Side-chain swaps in a nanobody against a Desulfovibrionales response regulator

A surface that mixes charged and hydrophobic side chains poses a chemical problem: a binder has to shield the nonpolar parts from water without burying charges that have no partner. The site considered here, on a response regulator from Desulfovibrionales, is such a surface, built from helices and the loops beside them.

Target sequence: MDAINVLLIDDEEAFVTTLQERLELRGLNARVALDGRTGLQMIEADPPDVVVLDLRMPGISGTDVLRRIRAQWPGMPVIMLSGHGSDQDFESCMNLGASVYHKKPLDIAVLLESILSVVQGPVPTL

Starting nanobody (VHH): EVQLVESGGGLVQAGGSLRLSCAASGFTVSNYLMDWYRQAPGKQRVVVASILPSGSTLYSNSVKGRFTISRDNAKNTVYLQMNSLKPEDTAVYYCAAEEPGVIPLGKYYWGQGTQVTVSS

This is the structural model for those sequences.
């Protein structure tokens, strides 16, 4: 089984760099984009197996990035992360087609389980 | 106090098998992300296998199909079954545990290591 390619889109550099290192320790290929525009460019250039996407970012928001991904790459799983998300944010992300939604902070094991689930199984449509 | 104690290392001929054990105390292995790392002479320490709380497993490409990580929750012990061993597998093998926690992550615990030597 080839290594899973993950794209992390999150403006919190220390957080996302630590997350990248932990994923790579376990044999995943993890790339980082520090803003939504860069993330979309990286998806277009080299589509990942899964996107892990921060909800709140300056510039293009996580929900705008999610909407673009669903329009251009409808089969690409997107895992949302949110530090300050409301119930309304959860509903909006799931209605836009996010595969999974997690609140920060979270365990690396929880994130790894989500990545394995969405890549190895059918993307949930619910 | 968290402790991880590896055992089962030794000298083996290429093509042989070894089973490493990691006895844990101070926490329940099924609640933690458990890893096996190795450090070959003059190389950086790298992960070779992981077992998640769910029981899902991850392997590096270099050991996939030859190594199997498992755990026995009753004994609070994690295992690494190493088959079809190659001289390239010669290293000190370390058991490691990642405490559940927030990102940036919680504490990471290491055992003292056990030497595996594969002769050609």
């Amino acid at each position: 089984m080839d290594a899973i390619n993950v794209l992390l889109i999150d403006d919190e550099e220390a957080f996302v760099t630590t997350l990248q290192e932990r994923l790579e320790l376990r044999g995943l290929n993890a790339r980082v984009a520090l803003d939504g525009r860069t993330g979309l460019q990286m998806i277009e250039a080299d589509p990942p197996d899964v996107v892990v996407l921060d909800l709140r970012m300056p510039g293009i928001s996580g929900t705008d990035v999610l909407r673009r991904i669903r329009a251009q790459w409808p089969g690409m799983p997107v895992i949302m992360l949110s530090g300050h998300g409301s119930d309304q944010d959860f509903e909006s992300c799931m209605n836009l087609g996010a595969s999974v939604y997690h609140k920060k902070p979270l365990d690396i094991a929880v994130l790894l389980e989500s990545i394995l689930s969405v890549v190895q199984g059918p993307v949930p449509t619910l | 106090e968290v402790q991880l104690v590896e055992s089962g290392g030794g000298l083996v001929q290429a093509g042989g098998s070894l089973r490493l054990s990691c006895a844990a105390s101070g926490f329940t292995v099924s609640n933690y992300l458990m890893d096996w790392y190795r450090q070959a002479p003059g190389k950086q320490r790298v992960v070779v296998a992981s077992i998640l709380p769910s029981g899902s497993t991850l392997y590096s490409n270099s050991v996939k199909g030859r190594f199997t990580i498992s755990r026995d929750n009753a004994k609070n012990t994690v295992y690494l079954q190493m088959n079809s061993l190659k001289p390239e597998d010669t290293a000190v093998y370390y058991c490691a545990a990642e405490e559940p926690g927030v990102i940036p992550l919680g504490k990471y615990y290491w055992g003292q290591g056990t030497q595996v030597t594969v002769s050609s």

Residues are numbered sequentially along each chain, not by an antibody scheme. All structures and outcomes here are computed predictions, and none has been checked by experiment.

At the start, the binder's Asp35 and Glu98 form salt bridges with target Arg26, and Glu98 also pairs with target Arg22. CDR2 lies along the target helix that carries Glu113, while CDR3 reaches target Phe15 and Leu106. Each variant is compared with the parent sequence, meaning the best design so far.

1. S56W/L105V, with one swap in CDR2 and one in CDR3, has higher predicted affinity. Binder Ser56 only grazes target Glu113 and Leu116, whereas tryptophan rests against both and extends over the target stretch from Gln120 to Pro124. Binder Val105 brushes target Arg22, where leucine had no lasting contact. The broad indole ring is a plausible source of the gain, although this variant cannot separate the swaps. Both enter the parent sequence.

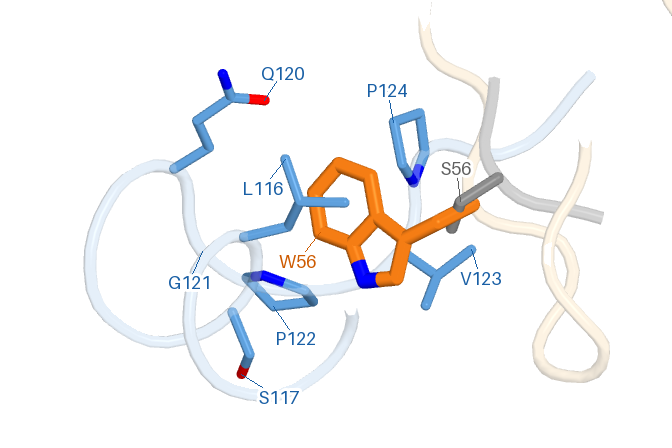
S56W is shown with the old side chain in gray, the new one in orange, and target residues including Leu116 and Gln120 to Pro124 in blue. Dashes in these pictures mark polar contacts in a single prediction; only those that persist from model to model count as bonds in the text.

2. W56G is expected to reduce affinity. Glycine removes the whole side chain that covered target Glu113, Leu116 and Gln120 to Pro124, and it makes the CDR2 backbone more flexible. The variant cannot be placed reliably on the target, so lost packing is only an inferred cause. The parent sequence keeps Trp56.

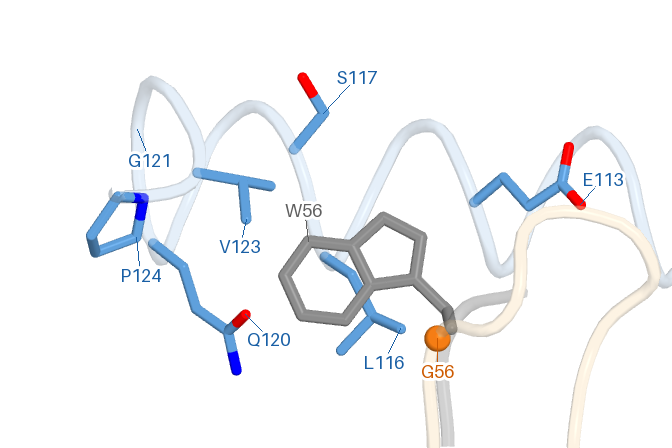
W56G is shown beside target Glu113, Leu116, Gln120 and Val123.

3. S54W leaves predicted affinity about the same. In CDR2, Ser54 hydrogen-bonds to target Glu113 through both its hydroxyl and its backbone. Tryptophan keeps the backbone bond and the packing but gives up the hydroxyl bond, and its large ring finds no new partner. Added nonpolar surface may just offset the lost bond. The swap is not kept.

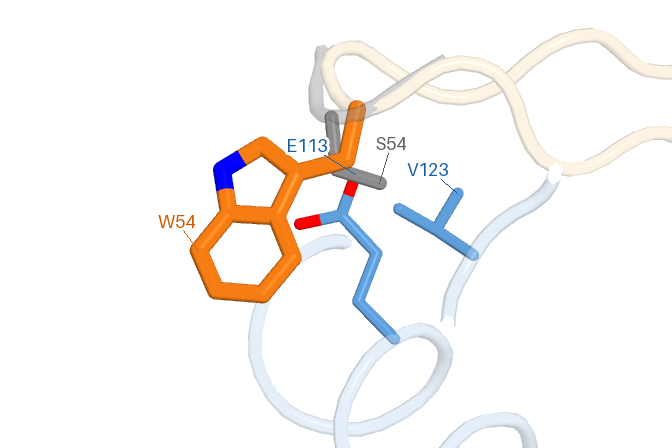
S54W is shown with target Glu113 and Val123.

4. L58I/I103V makes little difference to predicted affinity. In CDR2, Ile58 retains leucine's contact with target Leu116 and adds Arg26. In CDR3, the shorter Val103 still meets target Phe15 and Leu19 and picks up Thr18, but it loses Leu106, Asp107, Ile108 and Leu111, along with the backbone hydrogen bond to Leu106. These conservative swaps may each be tolerated, or they may cancel out. Neither is carried forward.

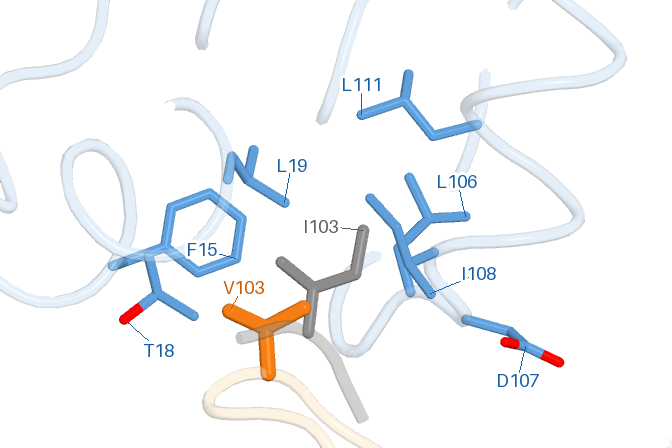
I103V is shown among target Phe15, Thr18, Leu19, Leu106 and Ile108.

5. L52Y/Y108K is strongly disfavored by the calculation. Binder Leu52 in CDR2 fits against target Ala109, Leu112 and Glu113, while binder Tyr108 in CDR3 skims target Arg22, Leu25 and Arg26. No dependable model of the new complex emerges. Tyrosine might crowd the helix, and lysine might be repelled by the arginines, but neither idea is tested separately. The parent sequence stands.

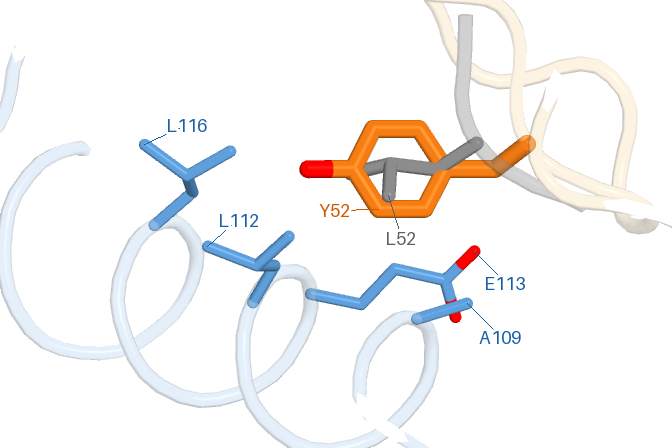
L52Y is shown against target Ala109, Leu112, Glu113 and Leu116.

6. With G106W, predicted affinity is essentially unchanged. Binder Gly106 in CDR3 hardly reaches target Arg22, while tryptophan lies against both Arg22 and Thr18. However, binder Ile103 loses its backbone bond to target Leu106 and its contact with Leu111, and binder Trp56 loses target Gly121. The new packing seems to be paid for elsewhere, and glycine stays.

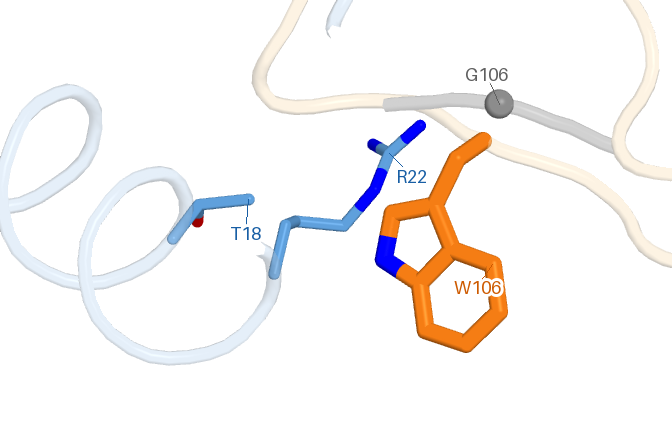
G106W is shown next to target Thr18 and Arg22.

7. S54L is expected to enhance affinity greatly. Leucine preserves the backbone hydrogen bond and packing with target Glu113, drops serine's hydroxyl bond, and gains no new partner, so the contacts alone do not explain the size of the effect. An exposed hydrogen bond competes with water and may be worth less than a snug aliphatic side chain. Since tryptophan brought no gain here, shape probably matters as well as hydrophobicity. Leu54 joins the parent sequence.

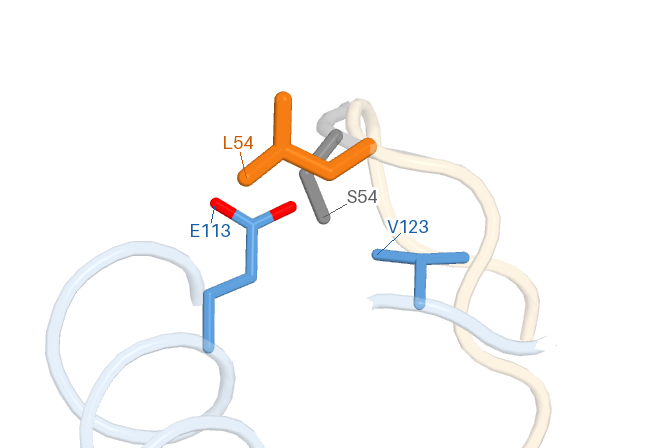
S54L is shown with target Glu113 and Val123.

8. V102G is favored by the calculation. In the parent sequence, Val102 of CDR3 has no persistent contact with the target, whereas glycine makes a backbone hydrogen bond to target Asp107. Glycine allows backbone angles that a branched valine resists, which may let the loop turn toward the aspartate. Gly102 is carried forward.

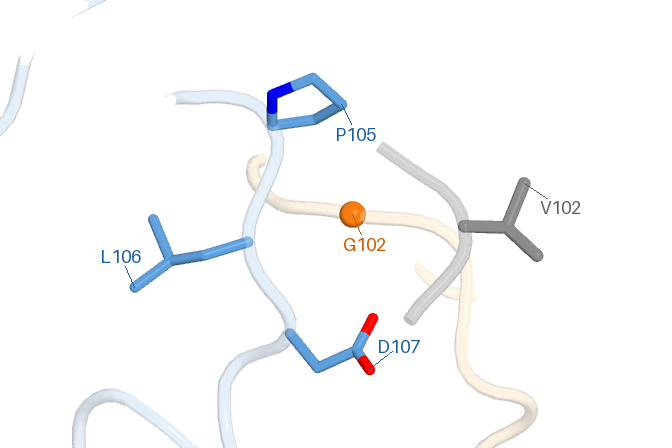
V102G is shown near target Pro105, Leu106 and Asp107, with the old binder laid onto the new pose.

9. For W56S, predicted affinity is much lower. The indole's contacts with target Glu113, Leu116 and Gln120 to Pro124 shrink to a glancing touch on Leu116. This single swap isolates binder position 56 and supports the view that tryptophan contributed to the gain in variant 1. Trp56 remains.

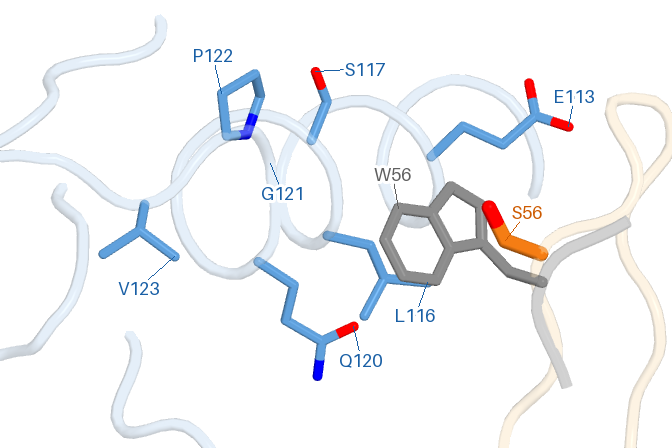
W56S is shown beside target Glu113, Leu116 and Gln120 to Val123.

10. P53A/L54Q is expected to reduce affinity sharply. Binder Pro53 sits against target Ala109 and Glu113, and alanine exchanges that packing for a backbone hydrogen bond to Glu113. Binder Gln54 makes the same kinds of contact as leucine but is polar. Binder Leu52 also loses target Ala109, and binder Leu33 loses target Arg26, despite new contacts from binder Ser50 and Leu58. A looser CDR2, a less hydrophobic position 54, or both could be responsible. Neither swap is kept.

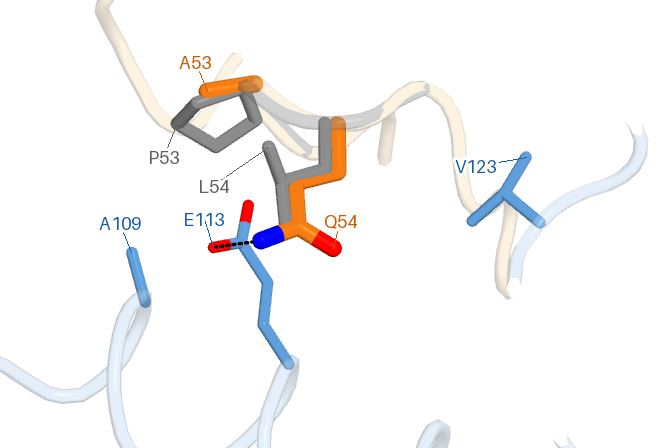
P53A/L54Q is shown with target Ala109, Glu113 and Val123.

11. The calculation strongly disfavors W56L. Leucine still lies against target Glu113 and Leu116, but it falls short of the stretch from Gln120 to Pro124. Hydrophobic character alone therefore seems insufficient at binder position 56, where a broad ring can span both the helix and the loop that follows it. The parent sequence is unchanged.

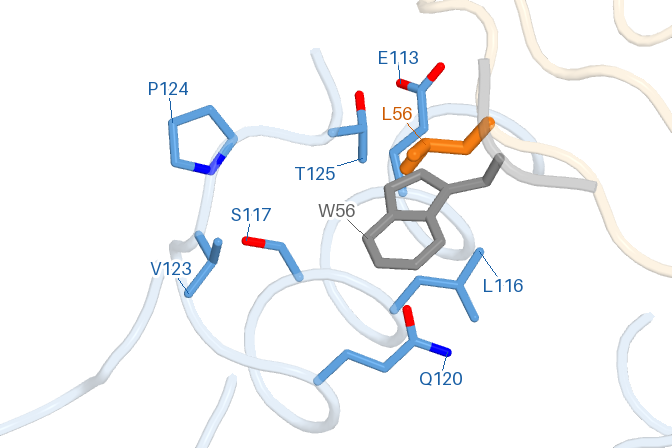
W56L is shown beside target Glu113, Leu116, Gln120, Val123 and Pro124.

12. L54N/G106E has lower predicted affinity. Binder Asn54 keeps the contacts with target Glu113 and adds Val123, and binder Glu106 forms a salt bridge with target Arg22, which glycine only grazed. Against these additions, binder Trp56 loses target Gly121 and Pro122, and binder Tyr108 loses its hydrogen bond to target Arg26. A new salt bridge does not ensure a better design, and the pair is set aside.

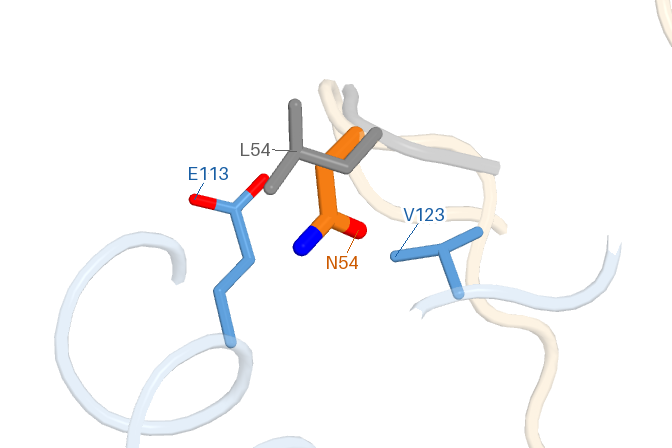
L54N, one swap of this pair, is shown with target Glu113 and Val123.

13. L54N on its own is expected to reduce affinity. Asparagine again holds target Glu113 and reaches Val123, and binder Trp56 again parts from target Gly121 and Pro122. This swap could thus account for the previous outcome without the glutamate. The polar amide may be costly to remove from water, or it may disturb the nearby indole. Leu54 stays.

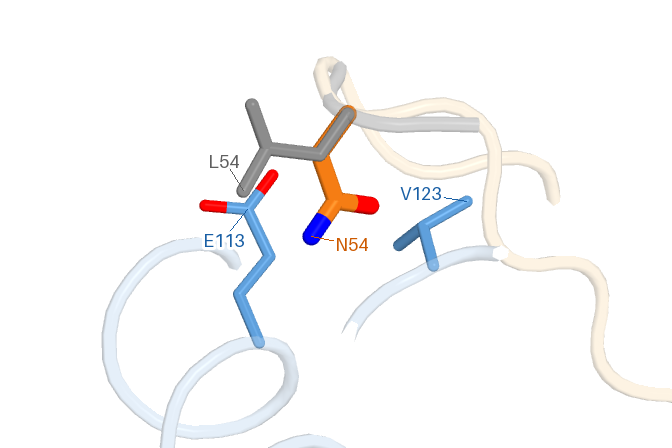
L54N as a single swap is shown with target Glu113 and Val123.

14. Predicted affinity is far lower for L58A/Y108D. Shortening binder Leu58 removes its packing against target Leu116, leaving a faint contact with Arg26. Binder Asp108 loses tyrosine's hydrogen bond to target Arg26 and scarcely reaches Arg22, so its complementary charge yields no salt bridge. Both new side chains may simply be too short, though their effects cannot be separated. Both are discarded.

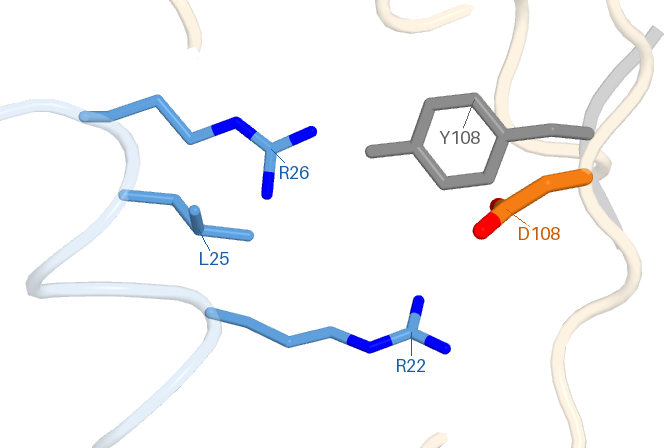
Y108D is shown near target Arg22, Leu25 and Arg26.

15. W56L/G102H is heavily disfavored by the calculation. Binder Leu56 once more misses target Gln120 to Pro124. Binder His102 trades glycine's backbone bond to target Asp107 for contact with target Pro105, and binder Ile103 loses packing against target Leu106 and Asp107. W56L alone already causes a large predicted loss, so the effect of histidine remains uncertain. The parent sequence is retained.

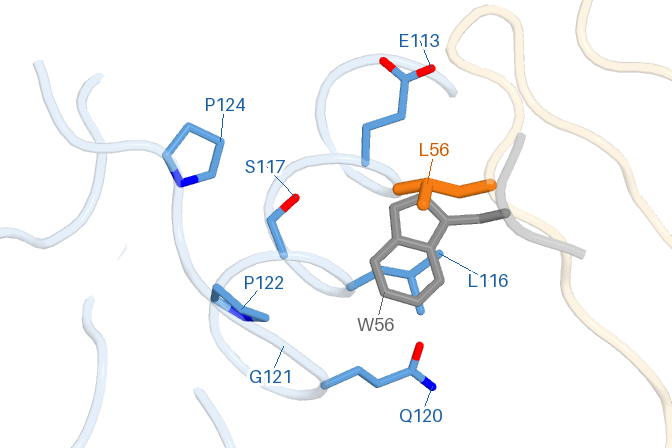
W56L is shown with target Glu113, Leu116, Gln120, Pro122 and Pro124.

16. L33Q is expected to reduce affinity substantially. Leu33 in CDR1 touches both target Arg26 and Ala109, whereas glutamine keeps only Ala109. Arginine has a hydrocarbon stem, and leucine may support that stem while the charged tip pairs with the binder's acidic residues. A polar amide would serve that role poorly. Leu33 is kept.

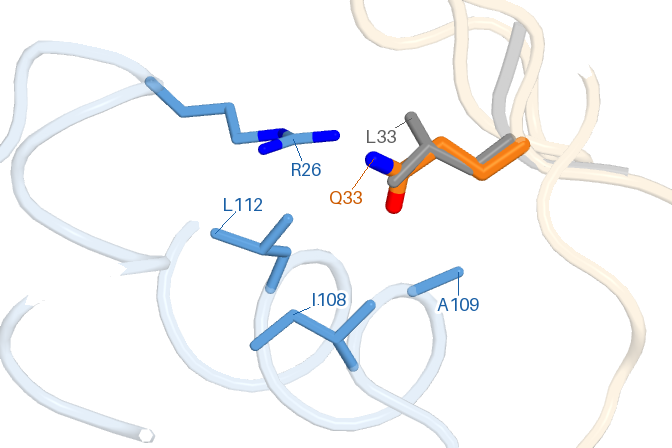
L33Q is shown among target Arg26, Ile108, Ala109 and Leu112.

17. With P100L/V105L, predicted affinity is lower. Both CDR3 swaps turn light touches into firmer packing, binder Leu100 against target Asp107 and binder Leu105 against target Arg22. Between them, however, binder Ile103 loses target Phe15 and Leu19 and its backbone bond to target Leu106. Removing the proline or adding bulk may shift the loop out of its seat. Neither swap is adopted.

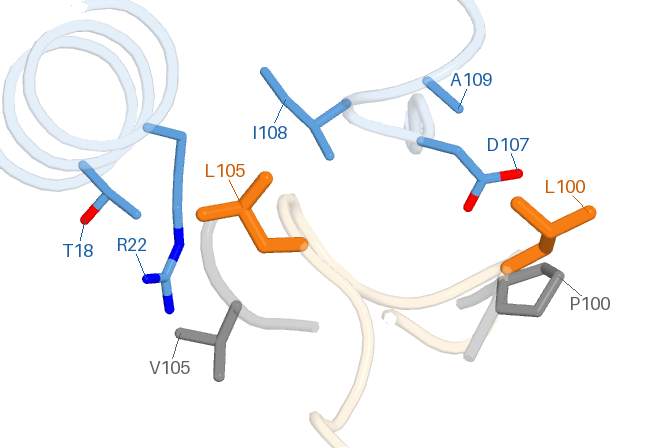
P100L/V105L is shown with target Thr18, Arg22, Asp107 and Ile108.

The best design overall is variant 8, which carries S54L/S56W/V102G/L105V. Its predicted affinity is much higher than that of the start, and its interface is modelled with moderate confidence.

Final sequence: EVQLVESGGGLVQAGGSLRLSCAASGFTVSNYLMDWYRQAPGKQRVVVASILPLGWTLYSNSVKGRFTISRDNAKNTVYLQMNSLKPEDTAVYYCAAEEPGGIPVGKYYWGQGTQVTVSS

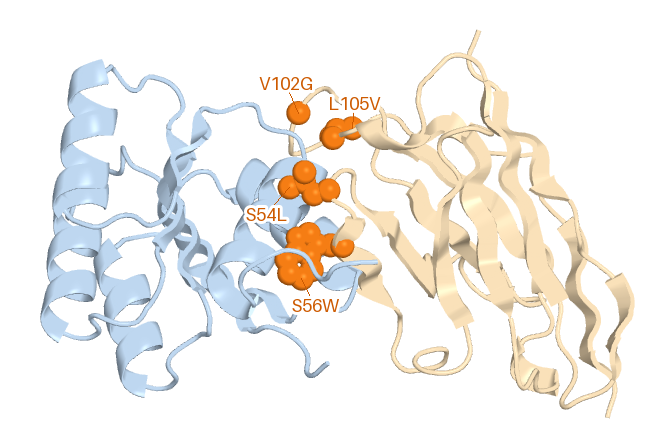
The whole final complex is shown with the target in pale blue, the binder in pale orange, and the side chains that differ from the start as orange spheres.

Against this target, the predictions favor a hydrophobic CDR2 with carefully sized side chains. Binder position 56 does best with tryptophan, which reaches from target Glu113 and Leu116 to Pro124. Position 54 prefers leucine to serine, asparagine or tryptophan, and in CDR1, position 33 prefers leucine to glutamine beside target Arg26. Binder Leu52, Pro53, Leu58 and Tyr108 also appear worth keeping, although that evidence comes only from paired swaps.

In CDR3, the predictions favor glycine at position 102, with its backbone bonded to target Asp107. The best model also seats the binder's aliphatic Ile103 against target Phe15 and Leu19, and pairs binder Asp35 and Glu98 with the target's arginines, though no variant tests those two acids. The calculation argues against shrinking position 56 or making positions 33 and 54 polar, and it shows no benefit from extra CDR3 bulk that gains contacts at the expense of existing ones.